Interviewer: The target is a bacterial type II toxin-antitoxin system mRNA interferase toxin of the RelE/StbE family: MWQVLFTEKSEQEIKSSIKKGDISEDDMRVISIWIKQVKKHGPESLGQNSNWNDHALDRQWSGHRASNYSFNGRIIYRVDGKKIIVKVVRITPDHDYS

The starting binder is a nanobody, numbered sequentially along its chain: QVQLQESGGGSVQPGGSLTLSCAASGYEGYLINMGWFRQAPGKENEGVAAIFDIFGYKTYADSVKGRFTISRDNAKDTVYLRMNSLKPEDTAIYYCASLVYSPRSGSEYLYWGQGTQVTVSS

This is the structural model for those sequences.
């Protein structure tokens, strides 16, 4: 079984974004689906639905991947054994994941 | 067949407490969130509280903040609403609601319980 873990920074970012309204209730539902999908079927299962647009990142995020939870919203994570480590959850421009 | 089994309603005096529970079963797919709505006689349905998977994030209607607490036991697919400091205005039928995502269809489906009566009167 896969585990999904959030860094302290990503957890704080989600909570702040929800409070500011940058993550809507609809976005929370999509993020919840993502979590359950990867817990049950692993990160490779994200390729089964093109709406995730799941892909590897390069440069400063080399070794990480991104999935979409909305048009502009991204989940940035890496895989470490059977653990998914979520680093970033926010609205980002396409080429700026910092 | 998805079923939401509510329990815990009843009659109490003003200032009293009740705890509602709702157990979800029979769903296919992922249980995304659960929550409570209420409908008083002659009024529209009103969201009361909801709980999400993301860190157990909770939302409350302004009218119940500080008095009601939502919680979830994920092992049992059960959500609870602890209602304290009840007022006559809280009198309503309380409905459990659940959103289920089906990976097979790619759709979300909203399910409702049959409701449980809460009556607050002296």

Designer: Every structure and outcome here is a computational prediction, not a measurement.

Interviewer: The binder's F55, in CDR2, rests against the target's F6, E11, I14 and K15. Does F55Q make the association less stable?

Designer: Yes, the predicted association is less stable, and the candidate has no reliable placement on the target. A polar amide is probably a poor substitute for a ring beside the target's hydrophobic F6 and I14. F55 stays.

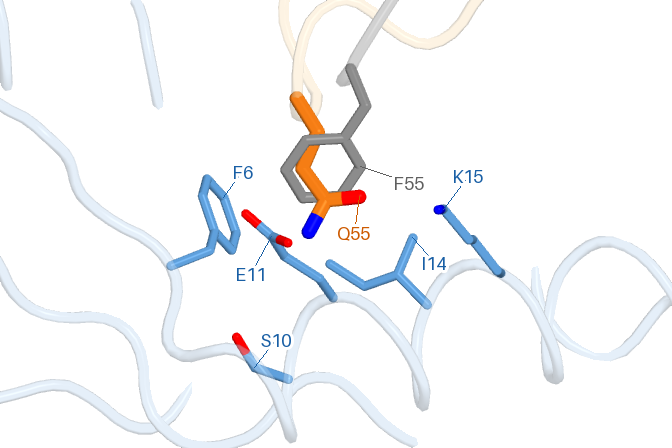
F55Q is shown with the old side chain in gray, the new one in orange, and target residues F6, S10, E11, I14 and K15 in blue. Here and below, any dashes link polar atoms that lie close in one sampled model; only those that persist from model to model count as bonds in the text.

Interviewer: The binder's G106, in CDR3, makes no consistent target contact. Is G106Q a stronger binder, a weaker binder, or no change?

Designer: A stronger binder, as modelled. Q106 hydrogen-bonds to the backbone of the target's Q48 and lies against its N49, so the side chain seems to bridge a gap that glycine cannot. This becomes the best design so far.

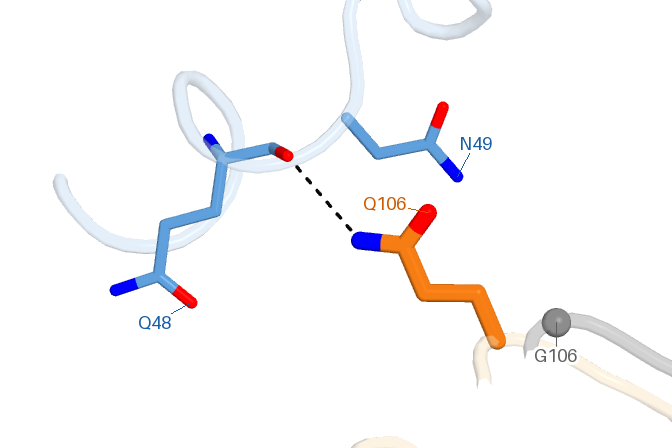
G106Q is shown with target residues Q48 and N49.

Interviewer: The binder's Y57, in CDR2, covers the target's I18 and M28. Does Y57D make it stick better?

Designer: No, predicted binding is much worse, with no dependable bound arrangement. A short, charged side chain likely suits those nonpolar neighbours badly. Y57 is kept.

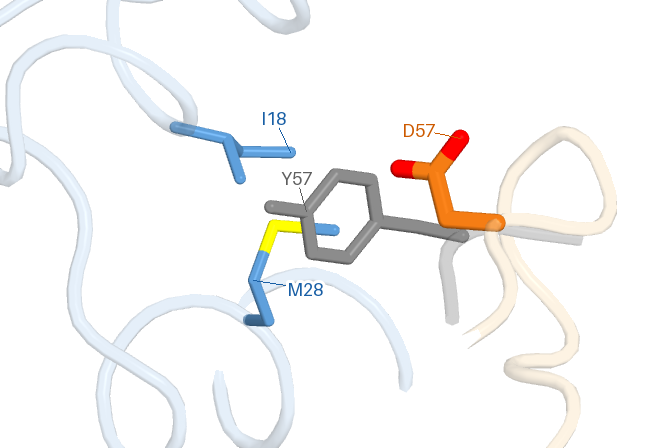
Y57D is shown with target residues I18 and M28.

Interviewer: The binder's F52, also in CDR2, meets E25, M28 and R29 on a target helix. True or false: F52W boosts affinity.

Designer: True, predicted affinity rises sharply. W52 touches the target's M28 and R29, though not E25. Nearby, binder I54 gains target I14 and I35, and binder D53 settles against target K36. In CDR3, Q106 loses target N49 and E108 loses target I33. The larger ring may seat CDR2 more snugly. F52W joins G106Q in the best design so far.

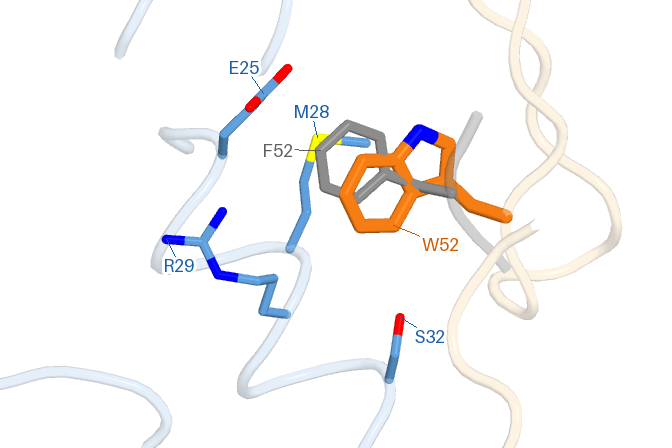
F52W is shown with target residues E25, M28, R29 and S32.

Interviewer: The binder's I54 now sits among the target's I14, M28, I31 and I35. With I54L in CDR2, does it hold on any differently?

Designer: Yes, its predicted hold weakens. L54 keeps only the target's M28 and I31. Binder W52 regains target E25, but binder Y57 loses target K15. Since leucine is similarly hydrophobic, side-chain shape probably matters here. I54 stays.

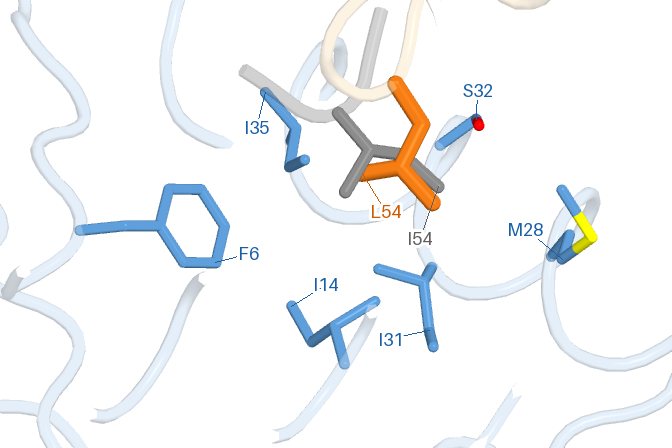
I54L is shown with target residues F6, I14, M28, I31, S32 and I35.

Interviewer: Take I54 again, in that same nonpolar patch. Does I54Y make the association less stable?

Designer: Yes, computed stability falls. Y54 lies against the target's S32, I35 and K36, leaving I14, M28 and I31. Binder W52 picks up target E25, but binder F55 and Y57 lose target K15, and binder D53 no longer nestles against target K36. The ring may be too bulky for isoleucine's place, and the replacement is dropped.

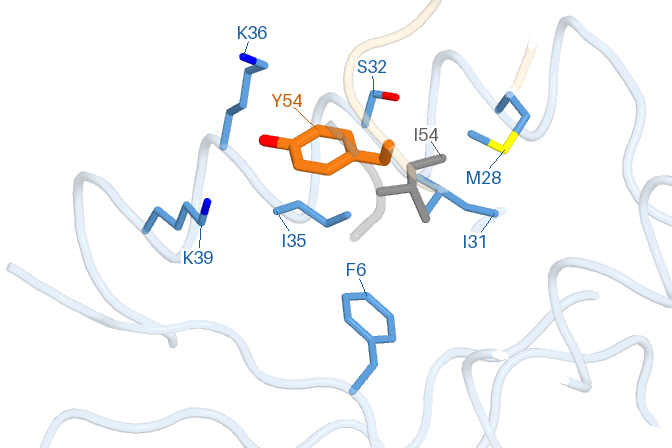
I54Y is shown with target residues including M28, I31, S32, I35 and K36.

Interviewer: The binder's W52 leans on the target's M28 and R29. Where does W52R belong: stronger, weaker or unchanged?

Designer: Much weaker in the prediction, with no trustworthy pose to inspect. Arginine removes the aromatic surface and may be repelled by the target's R29. W52 remains.

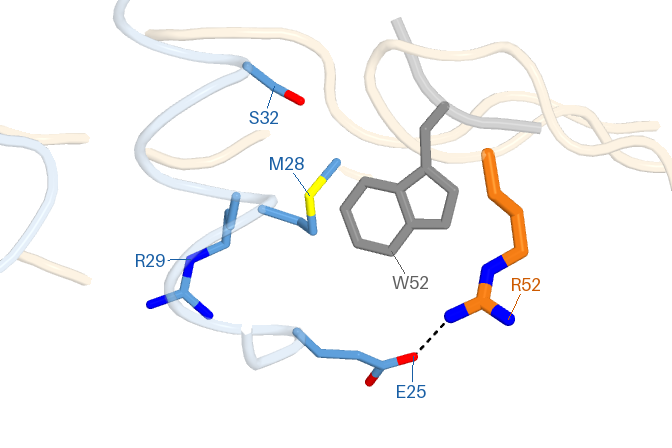
W52R is shown with target residues E25, M28, R29 and S32.

Interviewer: In CDR3, the binder's Y101 touches the target's I33. Does Y101F improve binding?

Designer: No, modelled binding is far worse. F101 still touches the target's I33, so the contacts don't explain why removing the hydroxyl costs so much. Tyrosine stays.

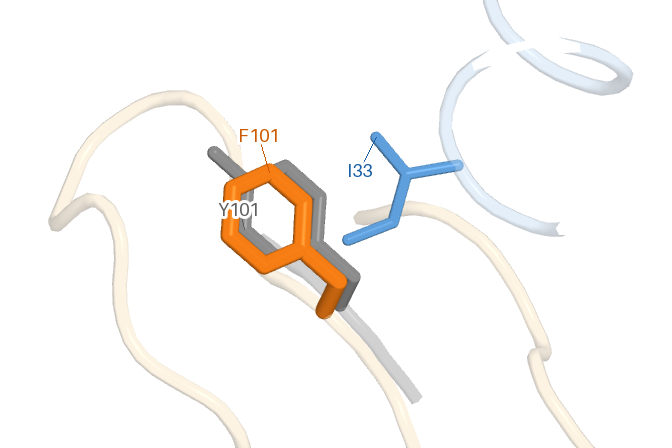
Y101F is shown with target residue I33.

Interviewer: The binder's F55 still contacts the target's F6, E11, I14 and K15. True or false: F55G raises affinity.

Designer: False, expected affinity drops steeply, and the binder's position becomes uncertain. Removing the side chain presumably leaves that patch uncovered and may loosen the loop. The candidate is set aside.

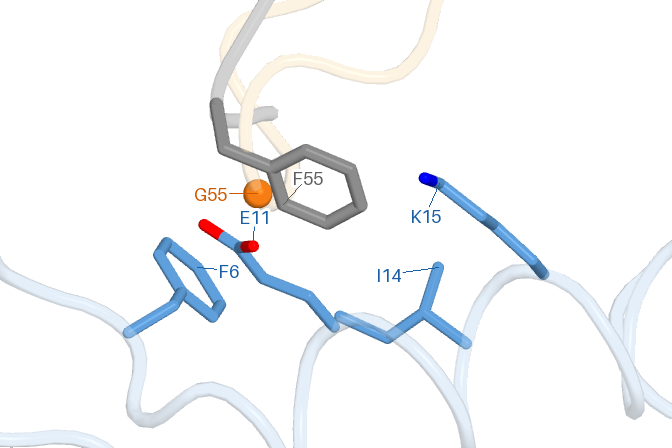
F55G is shown with target residues F6, E11, I14 and K15.

Interviewer: F55H offers those same target residues a different ring. Does the binder's hold change?

Designer: Yes, it is predicted to lose much of its hold, again without a reliable pose. Histidine is smaller and more polar, which suggests that a ring alone is not enough. F55 is retained.

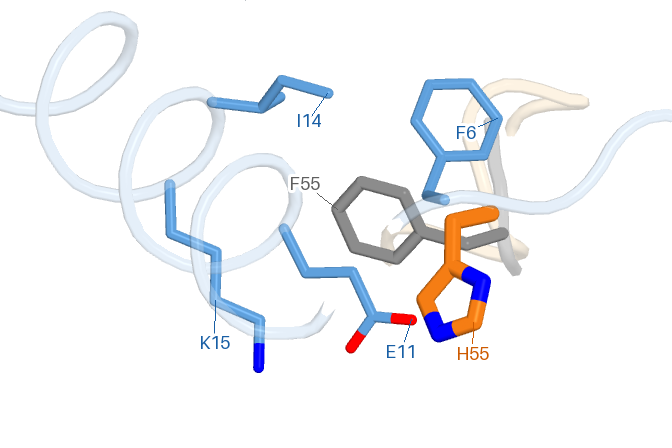
F55H is shown with target residues F6, E11, I14 and K15.

Interviewer: The binder's D53, in CDR2, lies against the target's K36 and forms a salt bridge with it. Does D53Y destabilize the association?

Designer: Yes, the modelled association is far less stable. Y53 touches the target's K36 and hydrogen-bonds to its K39, but the salt bridge is gone. Although binder W52 gains target E25, binder I54 loses target I14 and M28, and binder Y57 loses target K15. Lost charge and added bulk probably both hurt. D53 stays.

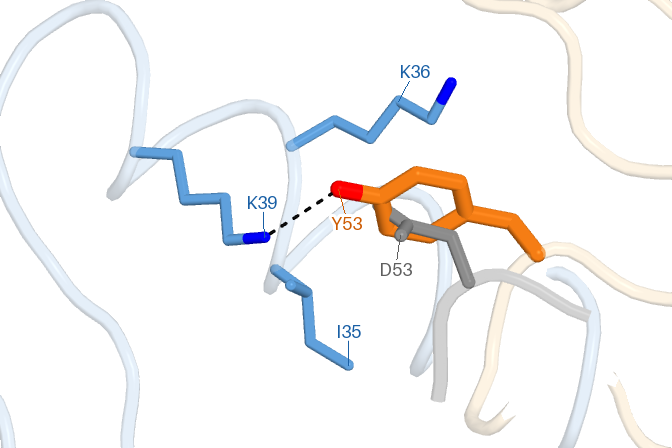
D53Y is shown with target residues I35, K36 and K39.

Interviewer: In CDR1, the binder's Y30 contacts the target's I33, K36 and Q37, with a hydrogen bond to Q37. Is Y30N stronger, weaker or no different?

Designer: Stronger, by prediction, although N30 only grazes the target's K36. That lysine now hydrogen-bonds to the backbone of binder L31 and meets binder I32, while binder W52 regains target E25. Binder D53 keeps its salt bridge but loses its close packing with the lysine, and binder I54 loses target I14 and I35. The smaller residue may let CDR1 settle closer to the helix. Y30N is carried into the best design so far.

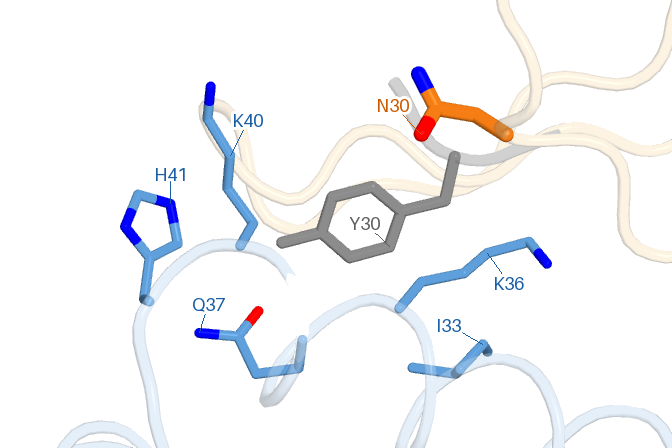
Y30N is shown with target residues I33, K36, Q37, K40 and H41.

Interviewer: The binder's D53 now hydrogen-bonds to the target's S32 as well as pairing with its K36. Does D53E make the binder stick better?

Designer: No, predicted binding gets worse. E53 finds no lasting contact. The backbone of binder G29 gains a hydrogen bond to target K36, but binder I32 loses target R29 and K36, and binder I54 trades target M28 for I35. With the charge unchanged, the extra length likely misplaces the carboxylate. D53 is kept.

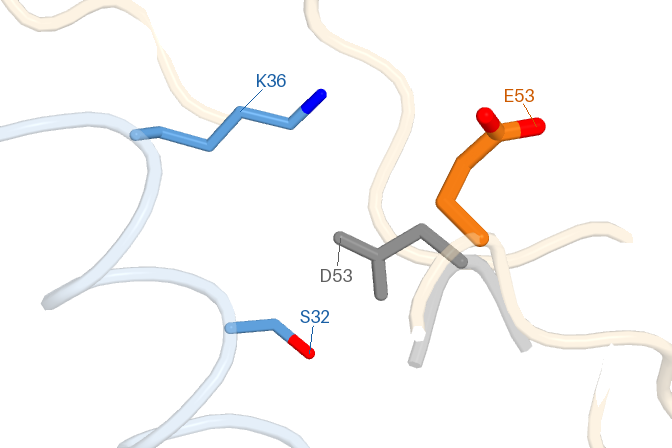
D53E is shown with target residues S32 and K36.

Interviewer: Starting from those same links to the target's S32 and K36, true or false: D53G boosts affinity.

Designer: False, computed affinity falls a long way, and no convincing pose emerges. Glycine can make neither side-chain bond, which probably accounts for the loss. Aspartate stays.

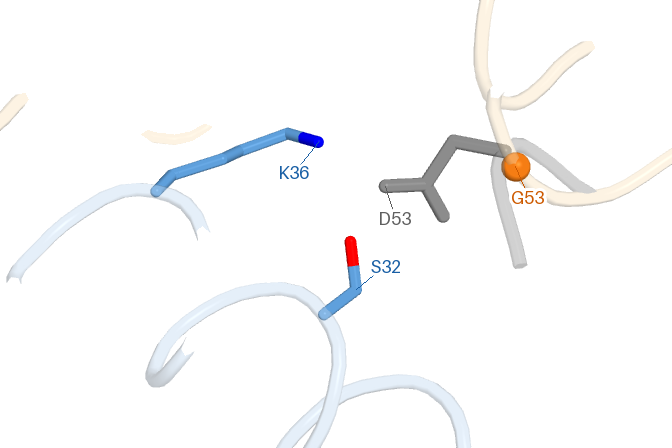
D53G is shown with target residues S32 and K36, with the variant laid onto the earlier design's pose.

Interviewer: The binder's T59, in CDR2, touches the target's E25. If we swap in T59G, does it hold on differently?

Designer: Yes, the modelled hold is weaker. G59 has no regular target contact, and over in CDR3, Y101 loses its packing against target Q37 and Q106 its hydrogen bond to target Q48. Threonine may help steady the binder's overall seating, and it remains.

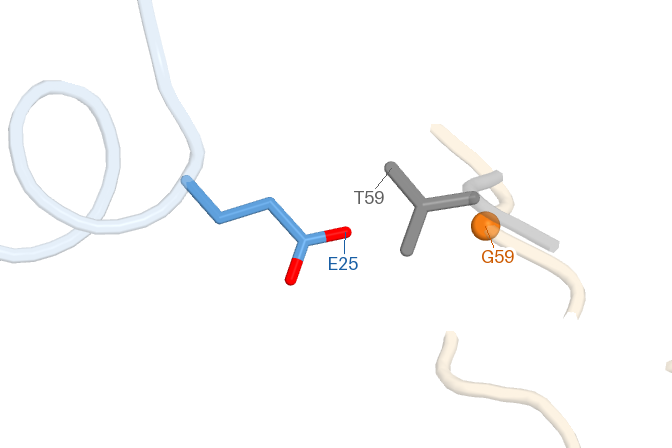
T59G is shown with target residue E25.

Interviewer: With N30 in the binder, its F55 still meets the target's F6, E11, I14 and K15. Does F55G make the association less stable in this setting?

Designer: Yes, far less stable in the prediction. G55 only brushes the target's F6, E11 and I14. Binder I54 gains target I35, but binder I32 loses target I33 and K36, and binder W52 loses target E25. The ring appears to anchor more than its own patch, and F55 stays.

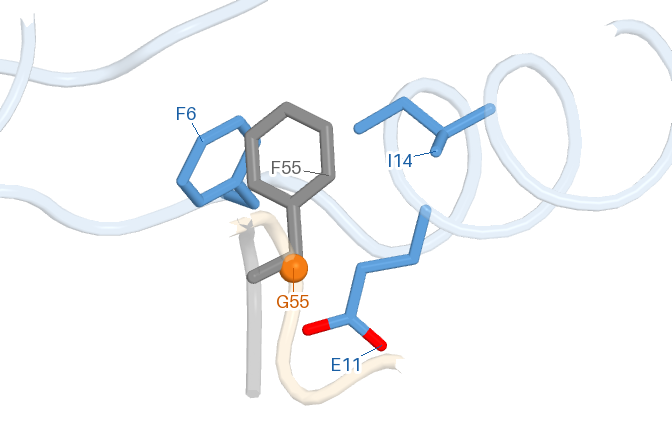
F55G is shown with target residues F6, E11 and I14, with the old binder laid onto the new pose.

Interviewer: From the same F55 contacts, how would you sort F55L: stronger, weaker or unchanged?

Designer: Weaker, as computed. L55 keeps the target's E11, I14 and K15 but misses its F6. Leucine supplies hydrophobic surface, yet seems to lack the reach or flat face to meet that aromatic partner. The replacement is not kept.

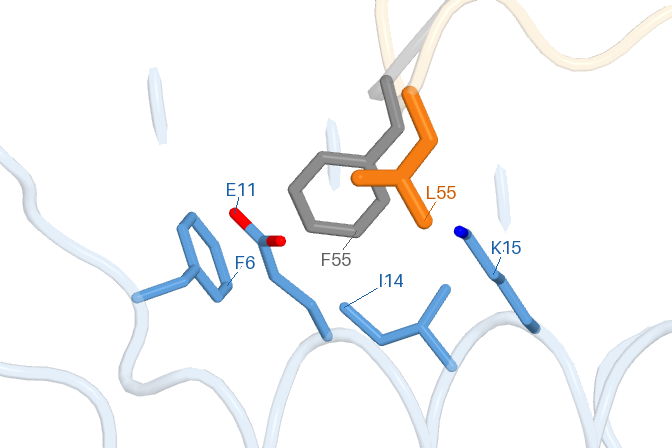
F55L is shown with target residues F6, E11, I14 and K15.

Interviewer: Which design comes out best overall?

Designer: The one carrying Y30N, F52W and G106Q, which has a confidently modelled interface and is predicted to bind far better than the start: QVQLQESGGGSVQPGGSLTLSCAASGYEGNLINMGWFRQAPGKENEGVAAIWDIFGYKTYADSVKGRFTISRDNAKDTVYLRMNSLKPEDTAIYYCASLVYSPRSQSEYLYWGQGTQVTVSS

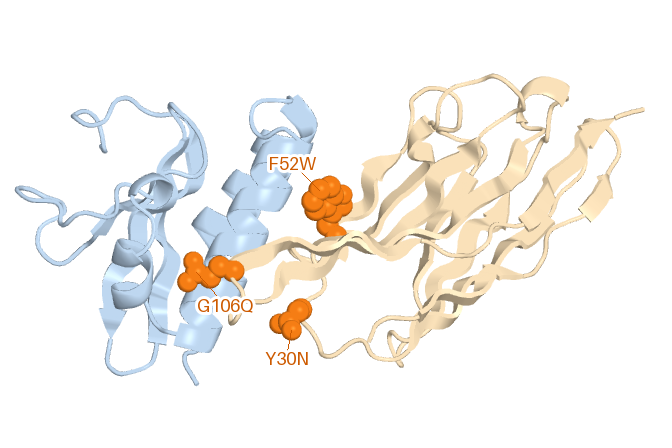
The whole final complex is shown with the target in pale blue, the binder in pale orange, and the side chains that differ from the start as orange spheres.

Interviewer: What does this target want from a binder?

Designer: The predictions favor a CDR2 that lays well-fitted hydrophobic side chains across the target's helices. That means tryptophan at binder position 52 against target M28 and R29, isoleucine at 54 against target M28 and I31, phenylalanine at 55 reaching target F6 and I14, and tyrosine at 57 over target I18 and M28. Among these, binder D53 has both the charge and the length to link target S32 and K36, while binder T59 rests on target E25.

In CDR1, they favor asparagine over tyrosine at 30, with binder L31 and I32 engaging target K36. In CDR3, they favor glutamine at 106 to reach target Q48, and tyrosine at 101, which hydrogen-bonds to target Q37 in the final model. Binder E108 also forms a salt bridge with target R29, though no candidate tests it.

They argue against glycine at 53, 55 or 59, and against trading CDR2's aromatic residues for charged or more polar ones. Even conservative replacements deserve caution, since I54L, D53E and especially Y101F all weaken predicted binding.